# An antibody Fv on the surface of ThiS

The binder covered a short helix of the sulfur carrier protein ThiS from Bacteroidota, together with the neighboring loops and a stretch of strand. This surface mixed acidic side chains, a histidine and a lysine with a small nonpolar patch.

Target sequence: MKLLLNGEPIVHGDGEATLSGMLKSQKIQASRGIAIAINDEVIPKNHWEDHALKENDQILIIKATQGG

Starting Fv: VH: QVQLVESGGGVVQPGGSLRLSCAASGFTFSSSDMHWVRQVPGKGLEWVAIIRYPRGRKYYADSVQGRFTISRDNSKKTLFLRMNSLRAEDTAVYYCAKDLPDSPAIGYWGQGTLVTVSS VL: DIQMTQSPSTLSASVGDRVTITCRASQGVVNVLAWYQQKPGKAPKLLIYKASSLESGVPSRFSGSGSGTEFTLTITSLQPEDFATYYCQQYLWGYTFGQGTKVEIK

The two are predicted to dock like this:
């Protein structure tokens, strides 16, 4: 399936068609201080494993860490 | 009209076990994320657990991990919380809760059931 | 864990007052924040989600604002039914409630 990741086209063909599956295939570590939006909606961490991706989803990885 | 009705609360000794139930109606239960949230009387709220749909993935607060089990029976539209190895600090009103249909925020709450852990 | 700190802990106000409650997160939560109202002996009731989205059936005198680490719940004209305890909650990484703000009659 075709996706946009931080504005760049990617193709996700292997593994699960979920947000966590896409992160794994792109070798993106789920660390504290990041948030992920799909089509302008921020997805809670506990939803990543079951959030189904759709063709042409716009995925934005946001740095949510605050330094004080 | 979403309705959530908890039952199974009571008094139990430390180290004991208890199972809470939540009867759900007014929505498609099998397509809903469900939570348990607790509140020590006169104190604030503490999230306990979530069970996700459709795969039934479960997540727990650190304070209950390994002792509590959230589960669901979609055919009976019932949510459960099995509590083992109970401690005094588990004394609280336990709320059954449901996410909004179109957002992962908790939108609907039951009236709660009281669990008291005392010797 | 993301810590949520509300201020003030208790607020005395009169009917008609403008009331402001603040909530500070120990880490950024973008807009993944909710506000709840709870009256004694009752379950919490959702007021606001996504920091500023008003839940259906909630009066328009309630509003939410903020993002990142600082959030505000505002009641523009306090009514008798608004004397209650208010909780913020982040739901980005786990689920963490603030300690609550009790709004009392002056």
């Amino acid at each position: 399936m075709k996706l946009l990741l931080n504005g760049e086209p990617i193709v996700h063909g292997d593994g699960e068609a979920t947000l966590s599956g896409m992160l794994k295939s792109q070798k993106i570590q789920a660390s504290r201080g990041i948030a992920i939006a799909i089509n302008d909606e921020v997805i809670p961490k506990n939803h990543w494993e079951d959030h189904a991706l759709k063709e042409n989803d716009q995925i934005l990885i946001i740095k949510a860490t605050q330094g004080g | 009209q979403v309705q959530l009705v908890e039952s199974g609360g009571g008094v139990v000794q430390p180290g004991g076990s208890l199972r809470l139930s939540c009867a759900a109606s007014g929505f498609t239960f099998s397509s809903s994320d469900m939570h348990w949230v607790r509140q020590v009387p006169g104190k604030g709220l503490e999230w306990v657990a979530i069970i996700r749909y459709p795969r039934g993935r479960k997540y727990y607060a650190d304070s209950v991990q390994g002792r509590f089990t959230i589960s669901r029976d979609n055919s009976k539209k019932t949510l459960f919380l099995r509590m083992n190895s109970l401690r005094a600090e588990d004394t609280a009103v336990y709320y059954c809760a449901k996410d909004l249909p179109d957002s992962p925020a908790i939108g609907y709450w039951g009236q709660g059931t009281l669990v008291t852990v005392s010797s | 864990d993301i810590q949520m700190t509300q201020s003030p802990s208790t607020l005395s106000a009169s009917v008609g007052d403008r009331v402001t409650i603040t909530c500070r997160a120990s880490q950024g939560v973008v807009n993944v924040l909710a506000w709840y109202q709870q009256k004694p002996g009752k379950a919490p009731k959702l007021l606001i989600y996504k920091a500023s989205s008003l839940e259906s059936g909630v009066p328009s005198r309630f509003s939410g604002s903020g993002s990142g680490t600082e959030f505000t719940l505002t009641i523009t004209s306090l009514q008798p039914e608004d004397f209650a305890t208010y909780y913020c909650q982040q739901y980005l990484w786990g689920y963490t409630f603030g300690q609550g703000t009790k709004v009392e009659i002056k």

Nothing was measured in a lab: every structure was computed, and every outcome was a ranking of predicted interfaces.

Binder residues are marked VH or VL and numbered sequentially along each chain, rather than by an antibody scheme. Unmarked residues belong to ThiS. At the start, VH faced His47, Glu49 and Asp50, while VL lay over Ala35, Val42 and Lys45. Each round altered the working design, the best so far, and was compared with it.

## The third loop of each chain

Round 1 made the change VH p.Ser103Thr, which ranked about the same. Neither serine nor threonine held a steady contact with ThiS, so the extra methyl group apparently had nothing to act on. VH Ser103 stayed.

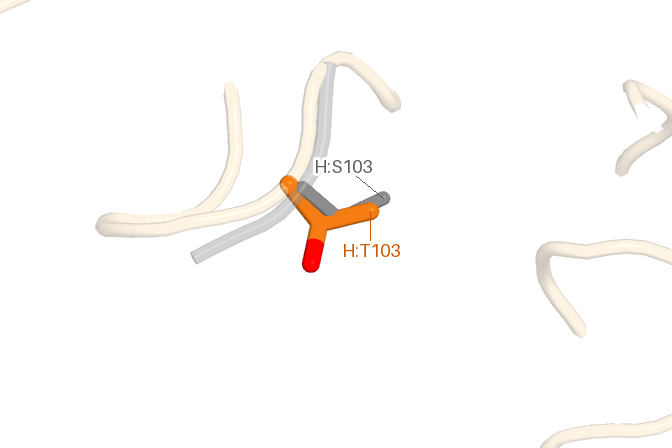
VH p.Ser103Thr, with no target residue near enough to draw; close-ups show old side chains in gray, new ones in orange and target residues in blue. Throughout, dashed lines are the polar contacts of just the one model drawn; some don't hold up in repeat predictions, and the text doesn't count them.

In round 2, VL p.Trp93Asp left the ranking essentially level. The tryptophan had rested against Ser31, Arg32 and Lys45. Aspartate kept only Lys45 but formed a salt bridge to it, and VL Thr69 reached Gly67. Charge pairing may have offset the lost packing, and the change was not kept.

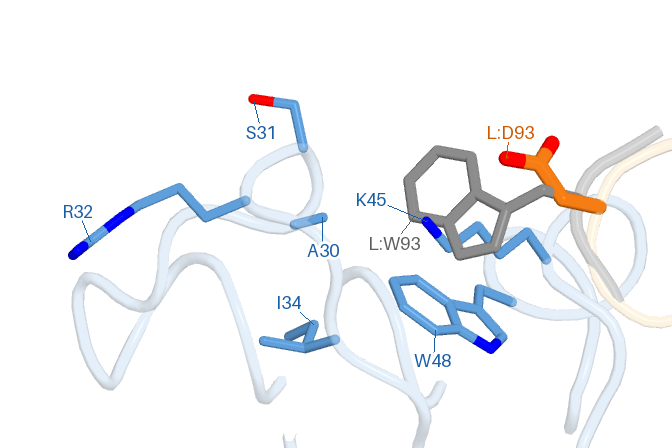
VL p.Trp93Asp beside Ser31, Arg32 and Lys45.

Round 3 paired VL p.Gly28Tyr with VL p.Tyr95Arg and ranked far worse. VL Gly28, in CDR-L1, had shared a backbone hydrogen bond with Ala64, and VL Tyr95 had grazed Asn46 and His47. The variant could not be placed reliably on ThiS, leaving no new contacts to show which change was responsible.

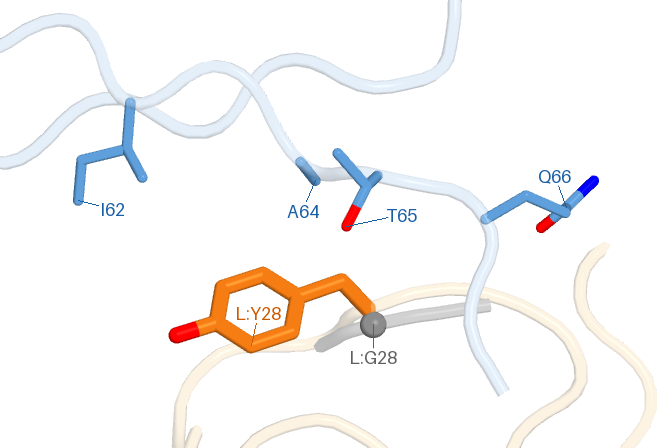
VL p.Gly28Tyr near Ala64, Thr65 and Gln66.

## The arginines of CDR-H2

VH p.Arg55Gly, in round 4, made no real difference to the ranking and was not adopted. Salt bridges to Glu16 and Asp50 disappeared, as did the one from VH Arg57 to Asp50. Exposed salt bridges often contribute little because water competes for both partners, which may have been the case here.

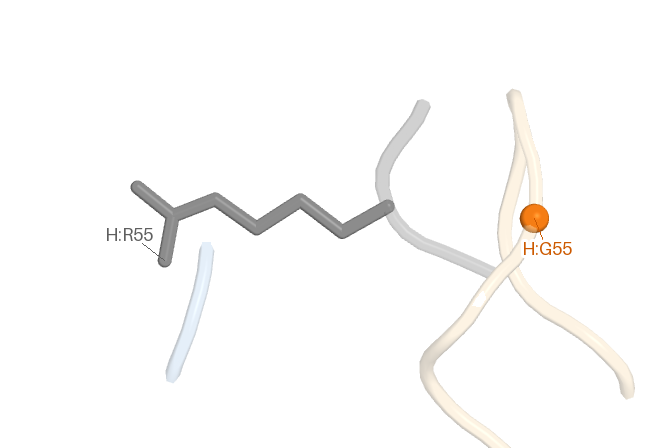
VH p.Arg55Gly, with the old binder laid onto the new pose and no target residue close enough to draw.

Round 5 tried VH p.Arg52Gly, and the design ranked far worse. This arginine had lain against His47, hydrogen-bonded to it and formed a salt bridge with Asp50. With glycine, no dependable pose emerged. The same substitution thus fared very differently three residues apart, probably because VH Arg52 combined charge with close packing.

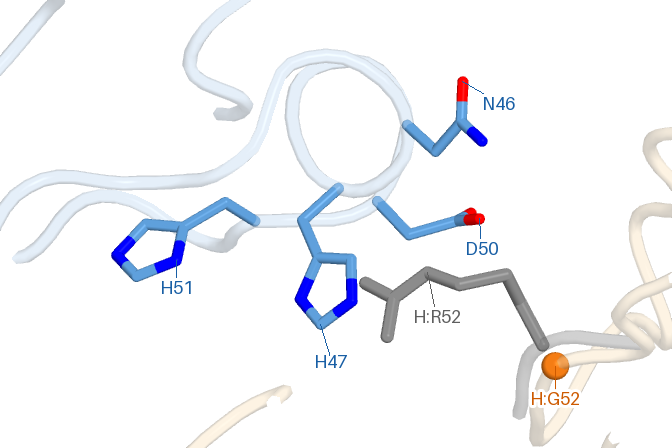
VH p.Arg52Gly laid onto the earlier pose, near His47 and Asp50.

## The light chain from Glu41 to His47

Round 6 combined VL p.Lys50Ser and VL p.Leu92Phe, for a design that ranked worse. Serine gave up the salt bridge to Glu41. Phenylalanine kept leucine's contact with Ala35 and backbone bond to Lys45, and added packing on Lys45 and Ala64. Nearby contacts shifted, and the VL Gly28 bond to Ala64 was lost. The missing salt bridge may have outweighed the new packing, but neither change was tried alone.

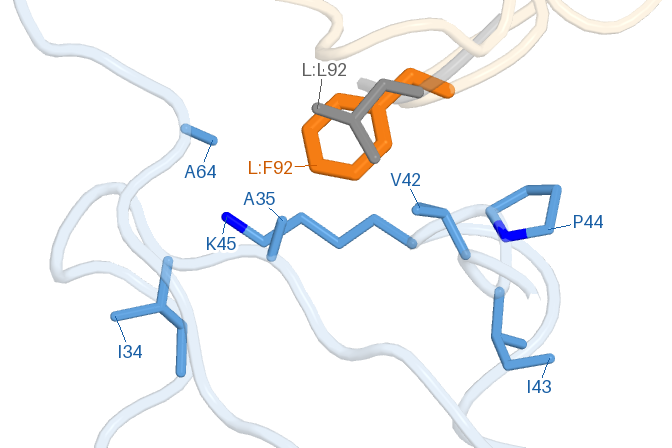
VL p.Leu92Phe among Ala35, Pro44, Lys45 and Ala64.

With VL p.Asn31Gly and VL p.Tyr95Arg, round 7 ranked far worse. The asparagine had only brushed Val42, and the tyrosine Asn46 and His47, yet the variant had no trustworthy pose. Such faint contacts did not explain the drop. VL Arg95 was shared with round 3, making it a suspect, though never an isolated one.

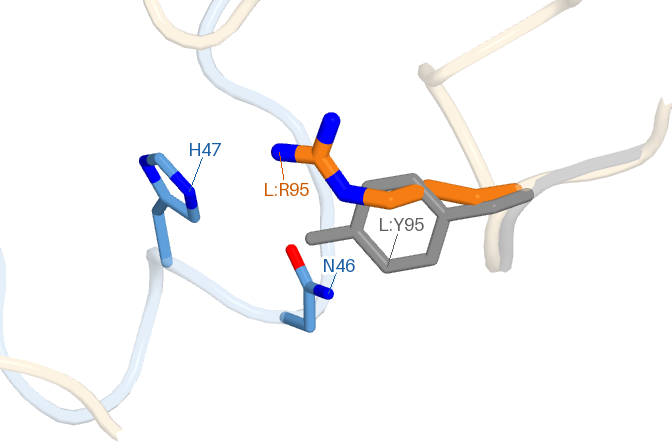
VL p.Tyr95Arg beside Asn46 and His47.

## Around His47 and Glu49

Round 8 introduced VH p.Ile50Glu and VH p.Tyr59Lys, and the pair ranked better. Isoleucine had scarcely reached Asn46 and His47, whereas glutamate hydrogen-bonded to His47. Lysine exchanged tyrosine's packing on Asn46 and hydrogen bond to Glu49 for a salt bridge with Glu49.

VL Tyr95 also gained a hydrogen bond to His47, and VH Arg52 settled against Asp50, while VH Pro104 left His47 and VL Val30 left Val42. A closer polar match plausibly helped, although the credit could not be divided. Both changes entered the working design.

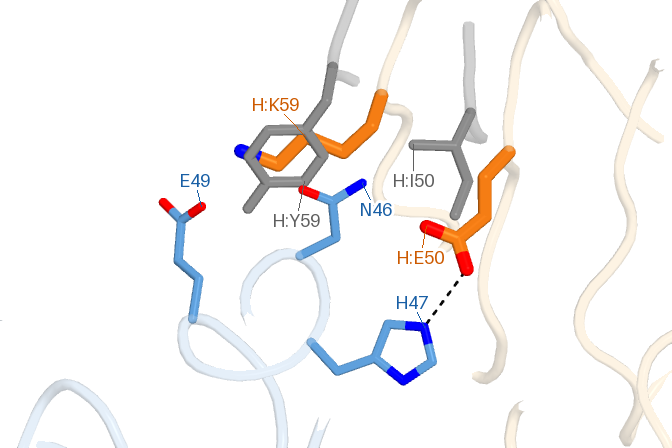
VH p.Ile50Glu and VH p.Tyr59Lys near Asn46, His47 and Glu49.

VH p.Arg57Asp with VH p.Lys59Arg ranked far worse in round 9. VH Arg57 had lain across Glu49 and Asp50, and VH Lys59 had paired with Glu49. No reliable pose remained. Since lysine to arginine preserved the charge, the likelier cause was repulsion between the new aspartate and the target's two carboxylates.

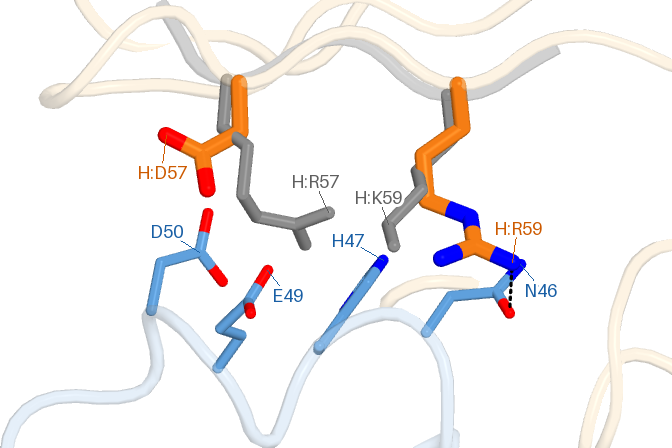
VH p.Arg57Asp and VH p.Lys59Arg near Glu49 and Asp50.

## CDR-L3 and CDR-L1

Round 10 brought VL p.Leu92Val and VL p.Tyr95His, which together ranked far worse. The leucine had touched Ala35 and bonded to the Lys45 backbone, and the tyrosine had hydrogen-bonded to His47. The variant's placement was uncertain. Both replacements were shorter and may have fallen short of their partners.

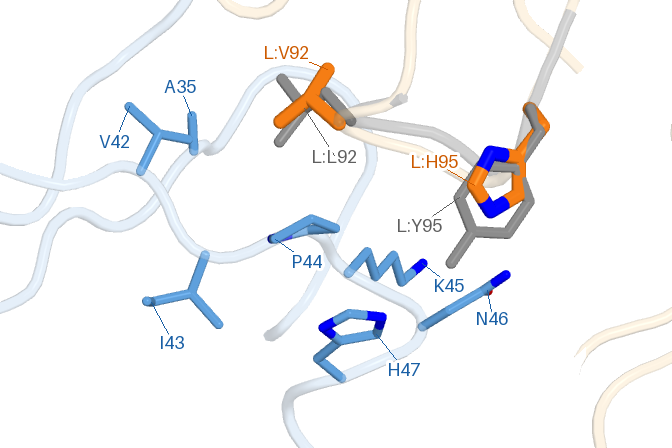
VL p.Leu92Val and VL p.Tyr95His near Ala35, Lys45 and His47.

In round 11, VL p.Gly28Gln plus VL p.Trp93Ser ranked worse. Glutamine packed against Ala64, which glycine by then only skimmed. Serine, however, lost tryptophan's packing on Ile34 and hardly met Lys45. Unlike the aspartate of round 2, it offered no charge in return, a possible reason for the decline, though the glutamine could also have contributed.

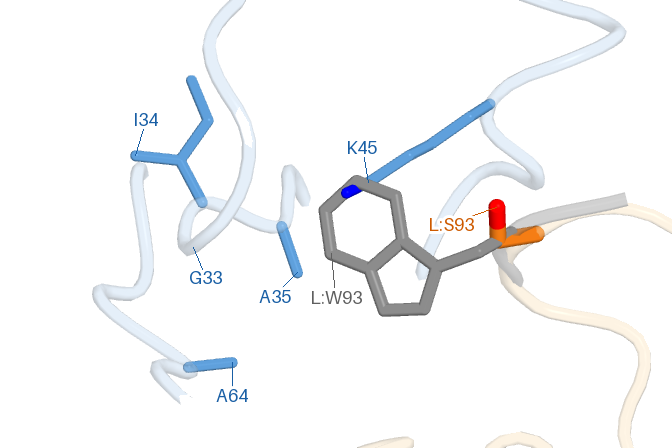
VL p.Trp93Ser near Ile34 and Lys45.

## The heavy chain along the helix

The design ranked worse in round 12, with VH p.Glu50Ile and VH p.Arg52Leu. Restoring isoleucine removed one hydrogen bond to His47. Leucine still leaned on His47 but lost arginine's hydrogen bonds to it and all contact with Asp50, while VL Trp93 gained a bond to the Ile34 backbone. Nonpolar bulk seemed to preserve a pose, as glycine had not, without replacing the polar interactions.

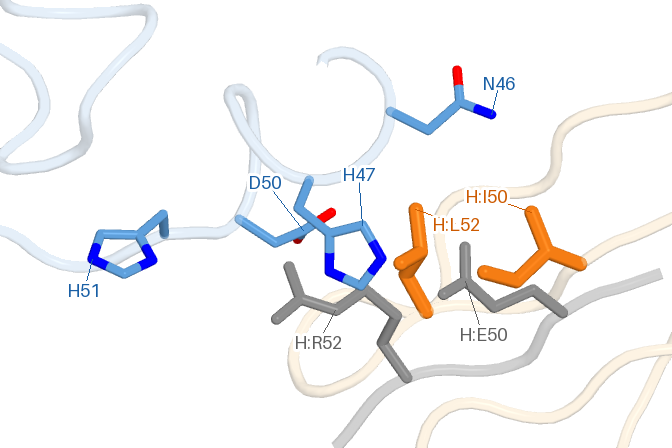
VH p.Glu50Ile and VH p.Arg52Leu beside His47 and Asp50.

Round 13, carrying VH p.Arg57Tyr and VH p.Pro104Asp, ranked worse. Tyrosine covered Glu49 and Asp50 as arginine had. Aspartate kept proline's contact with Pro44 and added packing and a hydrogen bond at His47, and VH Glu50 bonded to Asn46. These added contacts did not account for the result. Losing positive charge near an acidic surface, or losing proline's rigidity, may have mattered more.

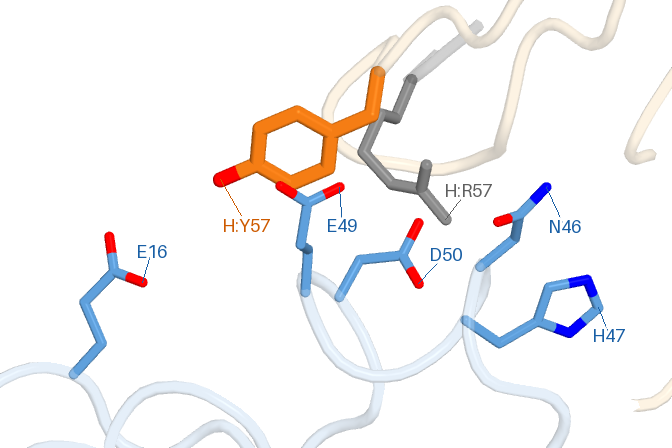
VH p.Arg57Tyr near Glu16, Glu49 and Asp50.

## Beside Pro44 and Asn46

For round 14, VH p.Arg52Gly was joined by VL p.Gly94Pro, and the variant ranked far worse. The arginine had engaged His47 and Asp50, while VL Gly94 had lain just within reach of Asn46. No credible pose was found. Removing this arginine alone had done as much in round 5, so little could be learned about the proline.

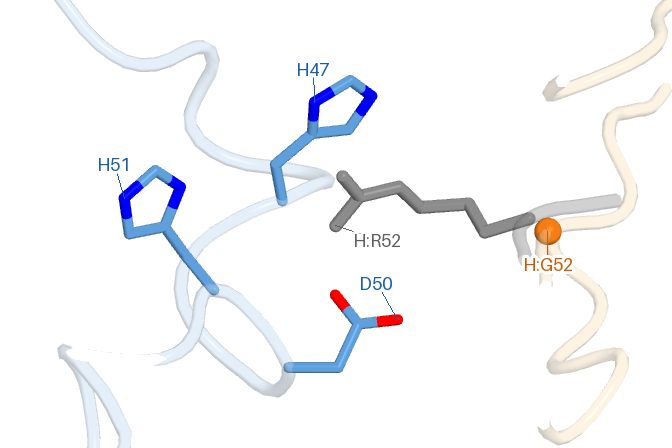
VH p.Arg52Gly laid onto the earlier pose, beside His47, Asp50 and His51.

Round 15 tested VL p.Tyr91Leu with VL p.Gly94Lys and ranked far worse. The original residues had made only glancing contact with Pro44 and Asn46, respectively, and the variant lacked a reliable pose. The contacts offered no explanation, but either residue might have supported the shape of CDR-L3.

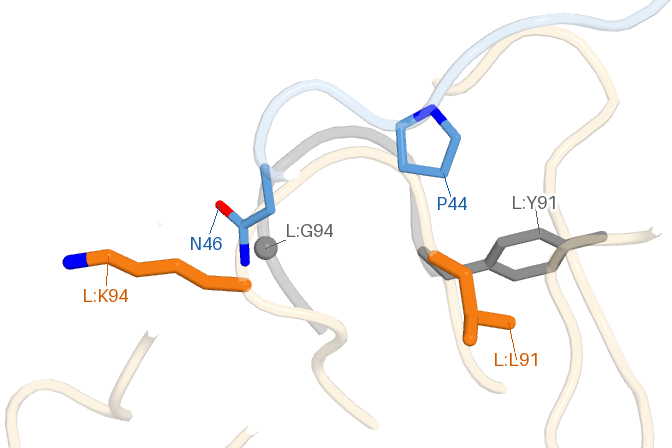
VL p.Tyr91Leu and VL p.Gly94Lys laid onto the earlier pose, near Pro44 and Asn46.

On its own, VL p.Gly94Gln ranked worse in round 16. Glutamine touched Asn46 as faintly as glycine had. VL Trp93 gained contact with Asn46, but VL Leu92 came away from Ala35. Glycine permits backbone angles that other residues resist, so replacing it may have reshaped the loop, an idea consistent with the proline and lysine variants.

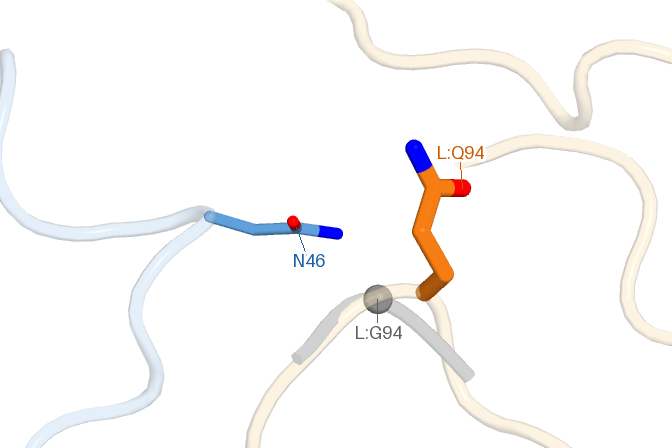
VL p.Gly94Gln beside Asn46.

Round 17 made the change VL p.Leu92Trp, which ranked far better and was kept. Leucine had packed only on Ala35, whereas tryptophan spread across Ala35, Pro44, Lys45 and Trp48. The backbone hydrogen bond to Lys45 persisted and was joined by one to Asn46. VL Val30 now met Ala35 and Val42, and VL Val32 met Pro44, although VH Lys59 lost its salt bridge to Glu49.

The broad indole ring probably filled a patch that leucine had left partly uncovered. Phenylalanine in round 6 had not packed on Pro44 or Trp48, though its partner change clouded that comparison.

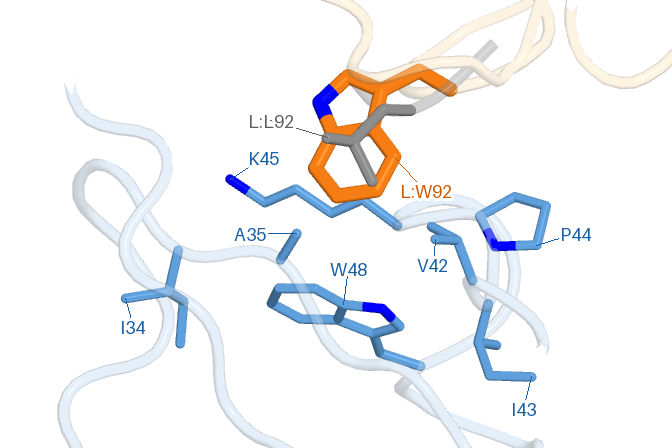
VL p.Leu92Trp among Ala35, Pro44, Lys45 and Trp48.

## What the ThiS surface favored

The best design carried VH p.Ile50Glu, VH p.Tyr59Lys and VL p.Leu92Trp. It ranked far better than the start, with a confidently predicted interface.

Final Fv: VH: QVQLVESGGGVVQPGGSLRLSCAASGFTFSSSDMHWVRQVPGKGLEWVAEIRYPRGRKKYADSVQGRFTISRDNSKKTLFLRMNSLRAEDTAVYYCAKDLPDSPAIGYWGQGTLVTVSS VL: DIQMTQSPSTLSASVGDRVTITCRASQGVVNVLAWYQQKPGKAPKLLIYKASSLESGVPSRFSGSGSGTEFTLTITSLQPEDFATYYCQQYWWGYTFGQGTKVEIK

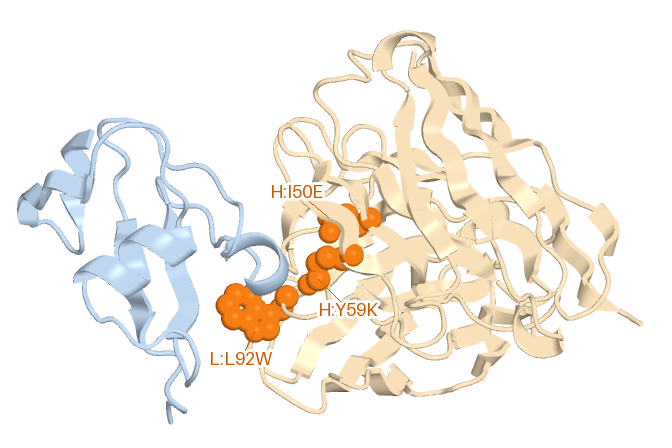
The final complex, with ThiS in pale blue, the binder in pale orange and side chains that differ from the start as orange spheres.

The predictions favored two kinds of chemistry. On the light-chain side, they favored tryptophan at VL 92 over Ala35, Pro44, Lys45 and Trp48, flanked by VL Val30 and VL Val32 and backed by main-chain hydrogen bonds. Around His47, they favored polar partners: above all VH Arg52, which also paired with Asp50, along with VH Glu50 and VL Tyr95.

Positive charge at VH 57 facing Glu49, and at VL 50 facing Glu41, looked worth keeping, although that evidence came from paired changes. VH Lys59 was of uncertain value once its salt bridge had gone. VH 55 tolerated glycine, VH 103 threonine and VL 93 aspartate, all without gain.

The predictions argued against stripping VH Arg52 or replacing VL Gly94 and, less directly, against putting an acid opposite Glu49 and Asp50 or substituting VL Tyr95. Extra contacts alone did not ensure a better ranking; the favored changes matched the local shape and polarity while leaving these anchors in place.